# Shaping a minibinder against the C-terminal region of TonB

The target is the C-terminal region of a TonB protein from Flavobacteriaceae.

Target sequence: MKKALVFLLLVTVFSCKYFEAEKIASEDILNEELKSFNWNTVDAYPAFASCETLSSKEDRKACFENTLATHIAETFLAHRFIVTQSINDTVVMEFSVSEKGILALNHIKVDSLTIHEIPTIKTVLQESLETLPEIFPAIKRDQPVKTTFTLPLIVSVAE

Starting binder: MKKGLVNIQIFPFSASKKGGKRKFNAVFAYNDGVIVEELSAEEFAKQLLSLSEKNFKTAVALILKNMEDEEAKKEIIEKLKELRKELQ

Folding the sequences together gives this model.
Amino acid sequence: MKKALVFLLLVTVFSCKYFEAEKIASEDILNEELKSFNWNTVDAYPAFASCETLSSKEDRKACFENTLATHIAETFLAHRFIVTQSINDTVVMEFSVSEKGILALNHIKVDSLTIHEIPTIKTVLQESLETLPEIFPAIKRDQPVKTTFTLPLIVSVAE
Amino acid sequence: MKKGLVNIQIFPFSASKKGGKRKFNAVFAYNDGVIVEELSAEEFAKQLLSLSEKNFKTAVALILKNMEDEEAKKEIIEKLKELRKELQ
């Protein structure tokens, strides 16, 4: 009698967990949220003048991102940082390009060890933006619009 | 005390098509310069797998979150799964 009651209680606990998982993991709701996120896709990505002649939307995006990444990398390399212990960090840079073509580095995620070894890292990343050429903003329905994007910077010790 | 010059790698998580195949971009900065590489899906996946486990997890999470080309994302994820099986 009491062993059957304990068994019944265990079954009900498992059932509650399944109900919670089904409520959380409704695939139709998640698919709708993903579609809503994609409706903000622009007609043209932000671009440097050197990228404007490319015909494909994908090539223009890649040109913008590669040009930006190369510029950041060149600026960072020019500082020739030397560290006293091994670091291995993924620095996450969050950017926006305004309707006026102003690039902003809004957030930088950096591990504490990396900051300890390279205390100027955030300042150097911000400074790299000051020497960029003019940026044309993203376009949606013939209007300039704000965009946001992320670049990861993997920082490691040279061998 | 170990001293070392810092290197960086930047993965824009974007793809373009060259000769009908997707290419994935990586920017490498070493003590002698900056190199832009256009990688196949397999080459890109191998670069990700060469990272430390921490950096790999972060890079994959950023790919899933930020890569807008769903076909490119799917291709990378499939290549990562294939290559991990071979490493086991």

All structures and binding effects here are computed estimates, which only experiments could confirm.

## The central strand and the side chains around it

The first design makes the changes S16H, Y30V and K54R in the binder, and predicted affinity stays level with the starting sequence, which remains the incumbent. R54 keeps the salt bridge that lysine made with target D111, as one positive side chain often can for another. H16 only grazes the target, and V30 gives up a faint contact with target L77.

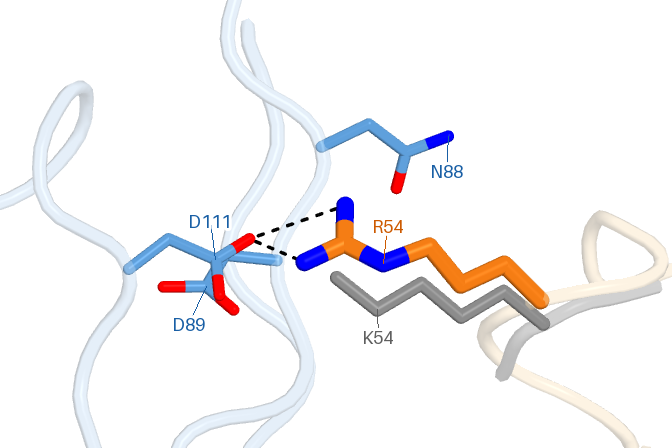
Binder change K54R beside target N88, D89 and D111, with the old side chain gray, the new one orange and target residues blue. Dashes in these pictures mark polar contacts in a single prediction; a bond that most other predictions lack is treated as absent in the text.

With I10T, Y30F and N66I, predicted binding worsens. I10, on the binder's first strand, lies in a hydrophobic patch formed by target A69, I72, L151 and L153. Threonine hydrogen-bonds to the backbone of target P152 but, of that patch, keeps only L153. Lost burial is a likely cost, though the changes are not tested separately. F30 still just brushes target L77, and I66 settles against target T150.

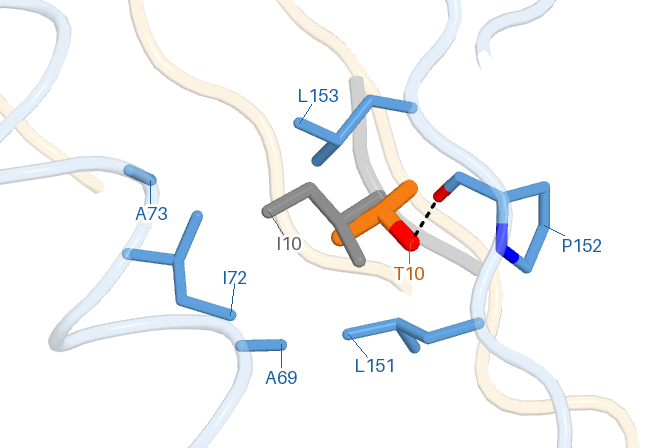
Binder change I10T near target A69, I72, L151, P152 and L153.

Provided L5Y, P12L and S52P are present, the binder's hold is expected to tighten greatly, and this design becomes the incumbent. All three lie in loops. Y5 shifts its side-chain contact from target R80 to I82 and keeps its backbone bond to A158. Where proline reached only E65 on the target helix, L12 also covers N66 and A69, and binder F13 gains a backbone hydrogen bond to E65. P52 sits closer against target N88. Better coverage may outweigh some contacts lost by binder I8 and I10, but no single change can take the credit.

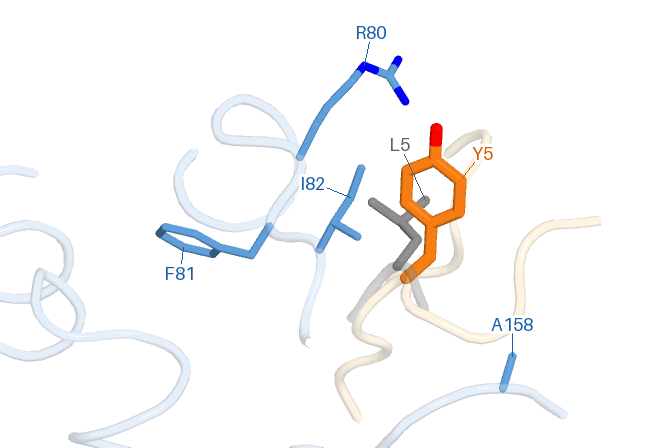
Binder change L5Y near target R80, F81, I82 and A158.

## The second helix and the target's sheet

Next comes L62F alone, and modelled binding rises, making a new incumbent. In the previous design, this leucine on the binder's second helix meets only target P152. Phenylalanine spans V92, T150 and P152, so its broad ring probably covers this largely nonpolar surface more fully.

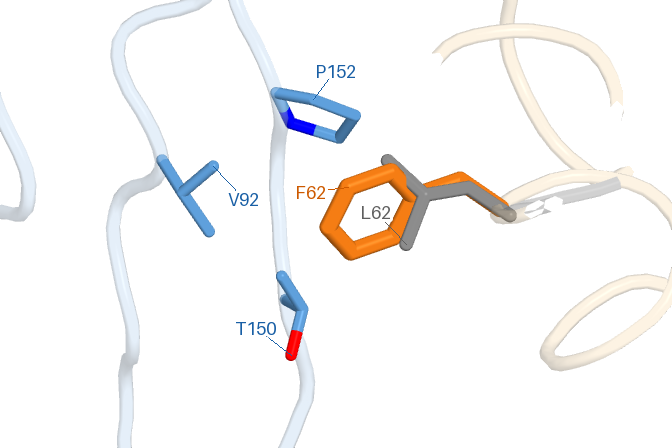
Binder change L62F beside target V92, T150 and P152.

According to the prediction, L64F makes the binder much worse at holding the target, so it is dropped. Neither side chain makes a lasting target contact here, and the only addition is between binder I77 and target L34. The contacts do not explain the loss; the ring might disturb the binder's own packing.

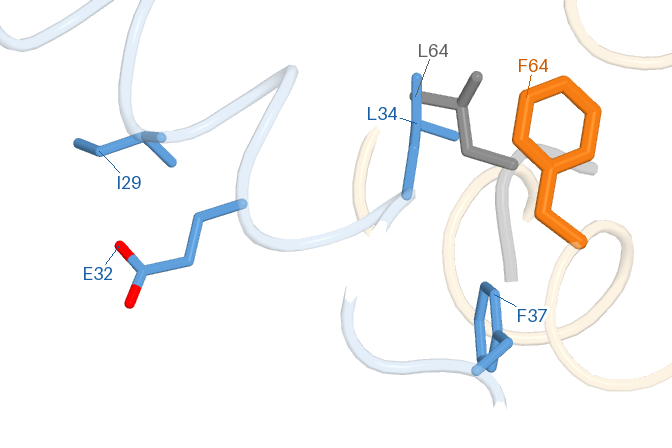
Binder change L64F with target I29, E32, L34 and F37.

Assuming the binder acquires E53I, F56Y and L83A, the modelled complex is about as stable as before, and the incumbent stays. None of the original residues engages the target steadily. I53 and Y56 merely skim target E22 and S26, while position 83 remains out of contact.

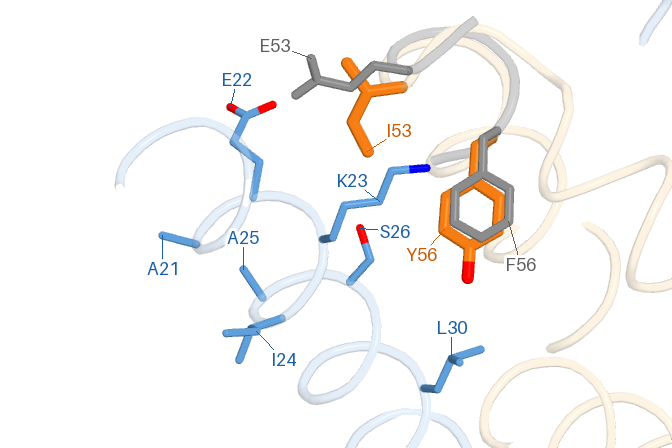
Binder changes F56Y and E53I near target E22, K23, I24 and S26.

## The strands and their neighbors

For V6I, F11E and L83I, predicted affinity falls far below the incumbent's, and no reliable bound arrangement emerges. In the incumbent, V6 nestles among target F76, F81, V83 and V155, and F11 rests against target I154. Isoleucine might crowd the first site, and glutamate would put a charge against a hydrophobic neighbor. Either could matter, as could an internal effect of L83I.

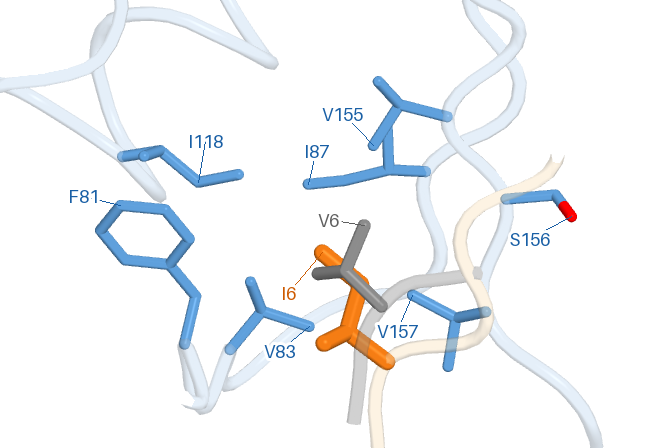
Binder change V6I with target F81, V83, I118 and V155.

Predicted binding with I10M holds, and the incumbent keeps its isoleucine. Methionine reaches the same target residues, A69, L151 and L153. Set beside the threonine design, this suggests that the patch cares more about nonpolar bulk than exact shape.

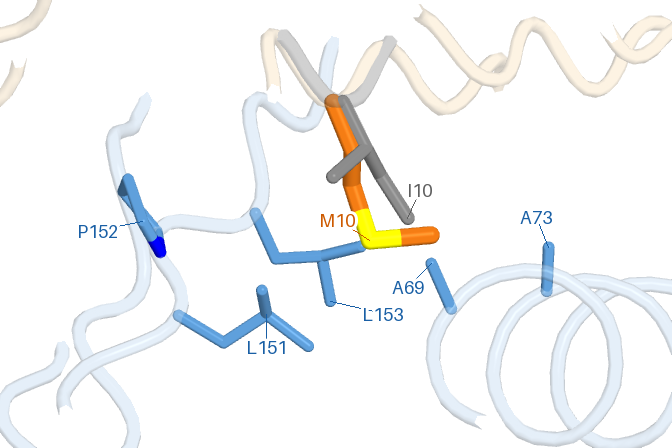
Binder change I10M near target A69, L151 and L153.

With V27H, K54G and E70D in place, the computed hold loosens sharply, leaving no trustworthy picture of the complex. V27, on the binder's third strand, had rested against target A69, where a larger, polar histidine may fit poorly. Glycine cannot make K54's salt bridge to target D111 and tends to destabilize helices. E70 had no steady target contact. The blame cannot be divided, and all three are discarded.

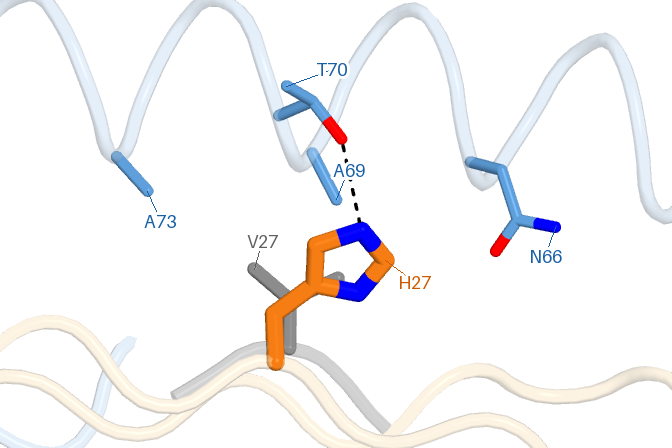
Binder change V27H with target N66, A69, T70 and A73.

The next design tries A59V, and modelled binding holds steady. Valine, on the second helix, presses against target I154, which alanine hardly reached. Contacts elsewhere slip, including binder P52 with target N88, perhaps cancelling any benefit. The incumbent stands.

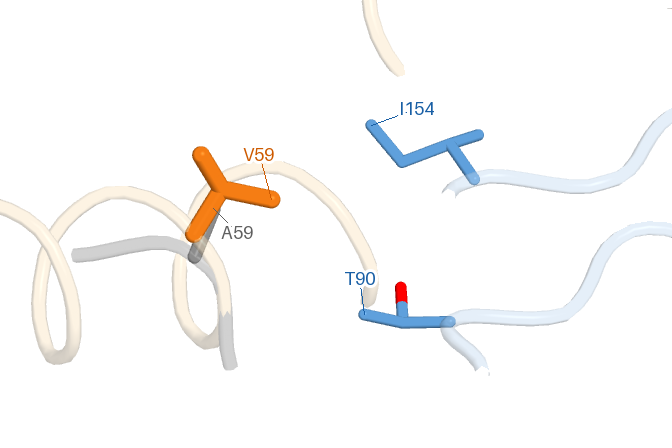
Binder change A59V beside target T90 and I154.

## The flanks of the interface

According to the prediction, S16I, Y30D and T58K together make the binder better at holding the target, and all three carry forward. Serine at position 16, on the second strand, only grazed target D59, whereas isoleucine lies against A62, a small nonpolar partner. D30 remains marginal, but neighboring binder A29 now meets target L77, and binder V34 meets T70. K58 keeps threonine's contact with target T90. Fuller coverage of the target helix plausibly explains the gain, even though binder V6 loses its hold on target F81.

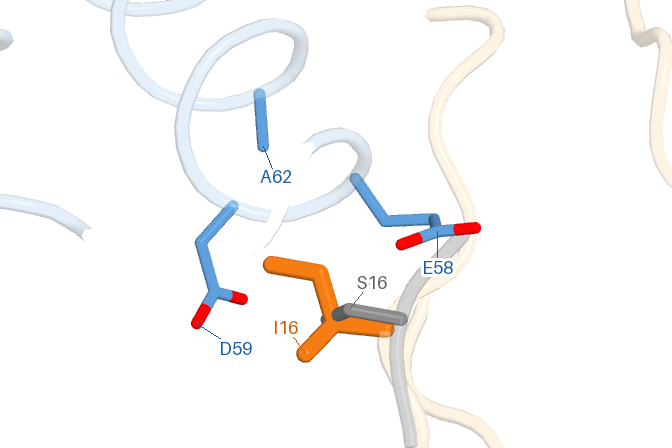
Binder change S16I near target E58, D59 and A62.

Assuming the binder takes on L51I, the complex is predicted to be less stable, so leucine stays. Both side chains touch target I154 from a binder loop. However, K54 loses its salt bridge to target D111, and binder A29 and V34 lose target L77 and T70, while V6 regains target F81. Branching next to the backbone may shift how the binder sits.

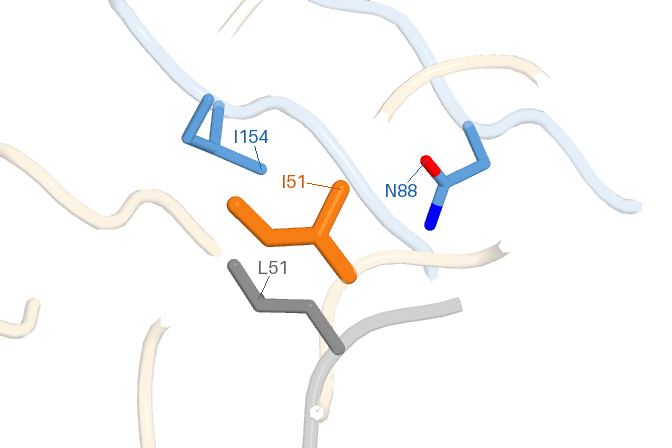
Binder change L51I beside target N88 and I154.

With Y5K, V36K and F62L, predicted affinity stays near that of the incumbent, which is kept. K5 preserves the backbone bond to target A158 but gives up side-chain contact with R80 and I82. L62 retreats to target P152 alone, while K36 gains contact with target N66. Given the earlier benefit of L62F, the tie is surprising: K36 may compensate, or the ring may matter less in this background.

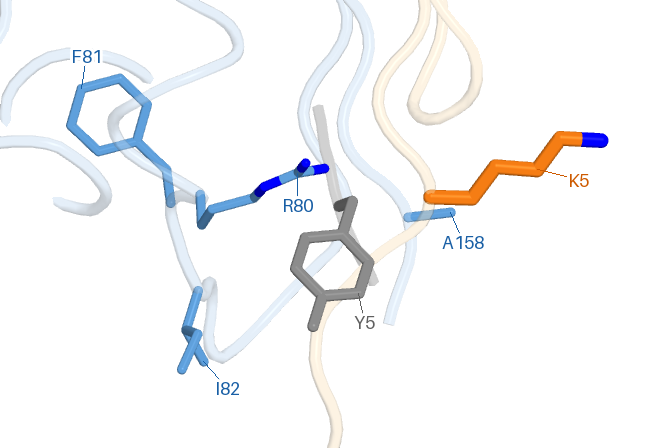
Binder change Y5K near target R80, F81, I82 and A158.

Modelled binding with K2R, N25H and D30A also holds, leaving the incumbent in place. R2 makes only glancing contacts around target T84, H25 meets target N66 as asparagine did, and A30 stays at the fringe of target L77. Aspartate at position 30 therefore looks dispensable.

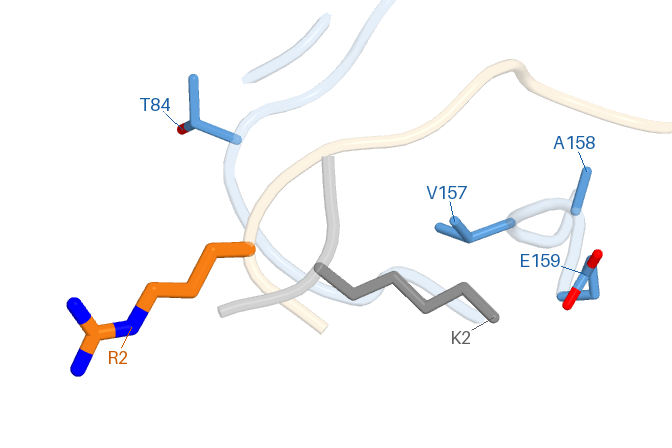
Binder change K2R with target T84, V157, A158 and E159.

## Polar contacts along the rim

Provided the binder carries F13Y, V36N and K58N, its computed grip stays much the same, and the incumbent remains. Y13 repeats phenylalanine's contacts with target E65 and P152. N36 hydrogen-bonds to target T70, and N58 to target S26 and T90. These bonds bring no clear gain, possibly because they replace equally good bonds to water.

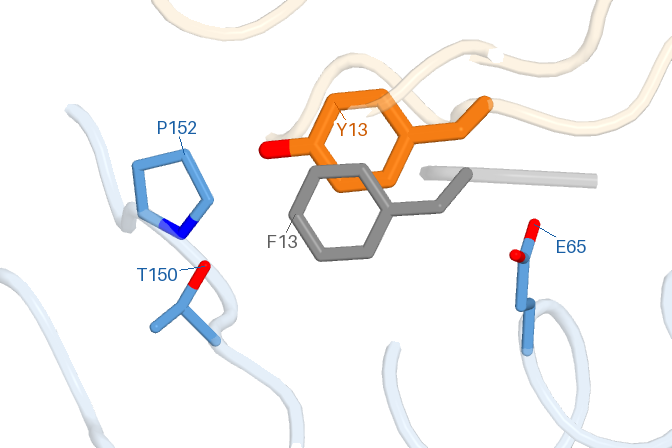
Binder change F13Y beside target E65, T150 and P152.

Another design tries N25H, L51V and N55L; modelled binding drops, and the changes are set aside. H25, part of an earlier tie, still meets target N66. L55 lies against target N88 and D89 but cannot make asparagine's hydrogen bonds to N88 and T90. V51 still touches target I154, yet the salt bridge to D111 and the contacts with L77 and T70 vanish, just as with isoleucine. Both the lost hydrogen bonds and the branching at position 51 are suspects.

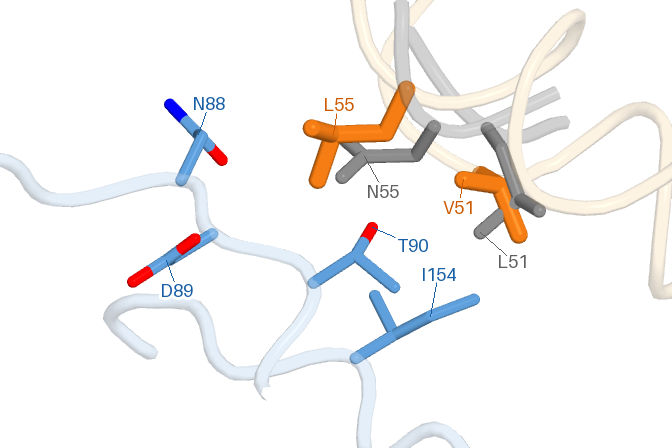
Binder changes N55L and L51V near target N88, D89, T90 and I154.

According to the prediction, L64T leaves the binder no better or worse at holding the target, and leucine is retained. In this incumbent L64 touches target E33, a contact that threonine gives up at little apparent cost. Together with L64F, this suggests that the position tolerates shrinking better than added bulk.

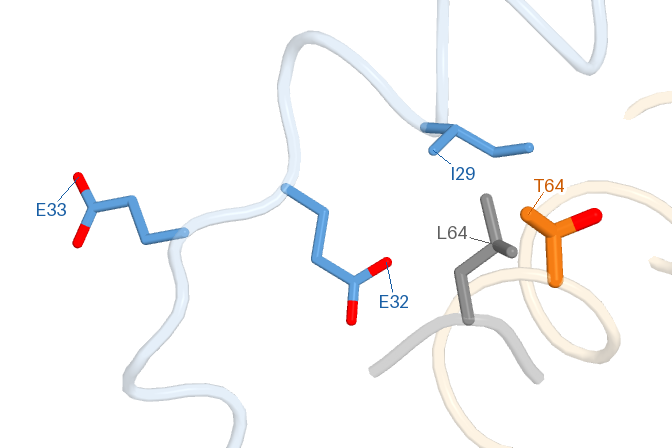
Binder change L64T with target I29, E32 and E33.

## What the target wants

The best design overall carries L5Y, P12L, S16I, Y30D, S52P, T58K and L62F. It is predicted to bind far better than the starting binder, with a confidently modelled interface.

Final binder: MKKGYVNIQIFLFSAIKKGGKRKFNAVFADNDGVIVEELSAEEFAKQLLSLPEKNFKKAVAFILKNMEDEEAKKEIIEKLKELRKELQ

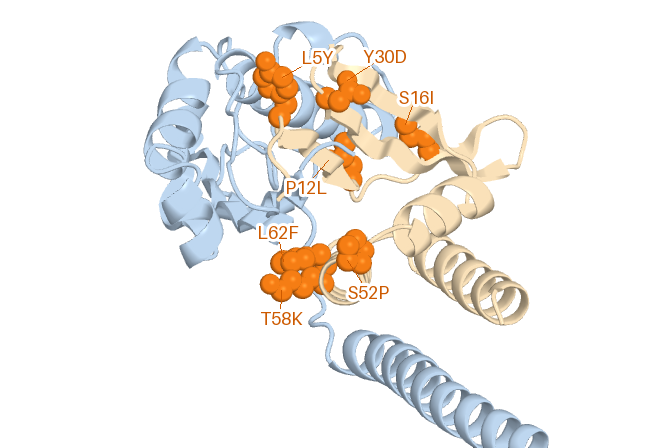
The final complex, with the target pale blue, the binder pale orange and side chains that differ from the start as orange spheres.

The predictions favor a binder strand that pairs with the target's sheet, with N7 and Q9 bonding through their backbones to target S156 and I154. Along it, binder V6, I8, I10 and F11 supply hydrophobic side chains to target F76, L151, L153, I154 and V155. Nonpolar L12 and I16 cover the target helix from A62 to A69, and a ring at binder position 62 suits target V92, T150 and P152, though leucine can suffice in some combinations.

At the rim, the models favor leucine at binder position 51, a positive residue at 54 for target D111, and a hydrogen-bonding asparagine at 55 for target N88 and T90. Binder positions 30 and 58 appear permissive.

The clearest things to avoid, by prediction, are isoleucine at binder position 51 and phenylalanine at 64. On weaker evidence from combined changes, the predictions also disfavor polar side chains at 10, 11 and 27, extra bulk at 6, valine at 51, glycine at 54 and leucine at 55.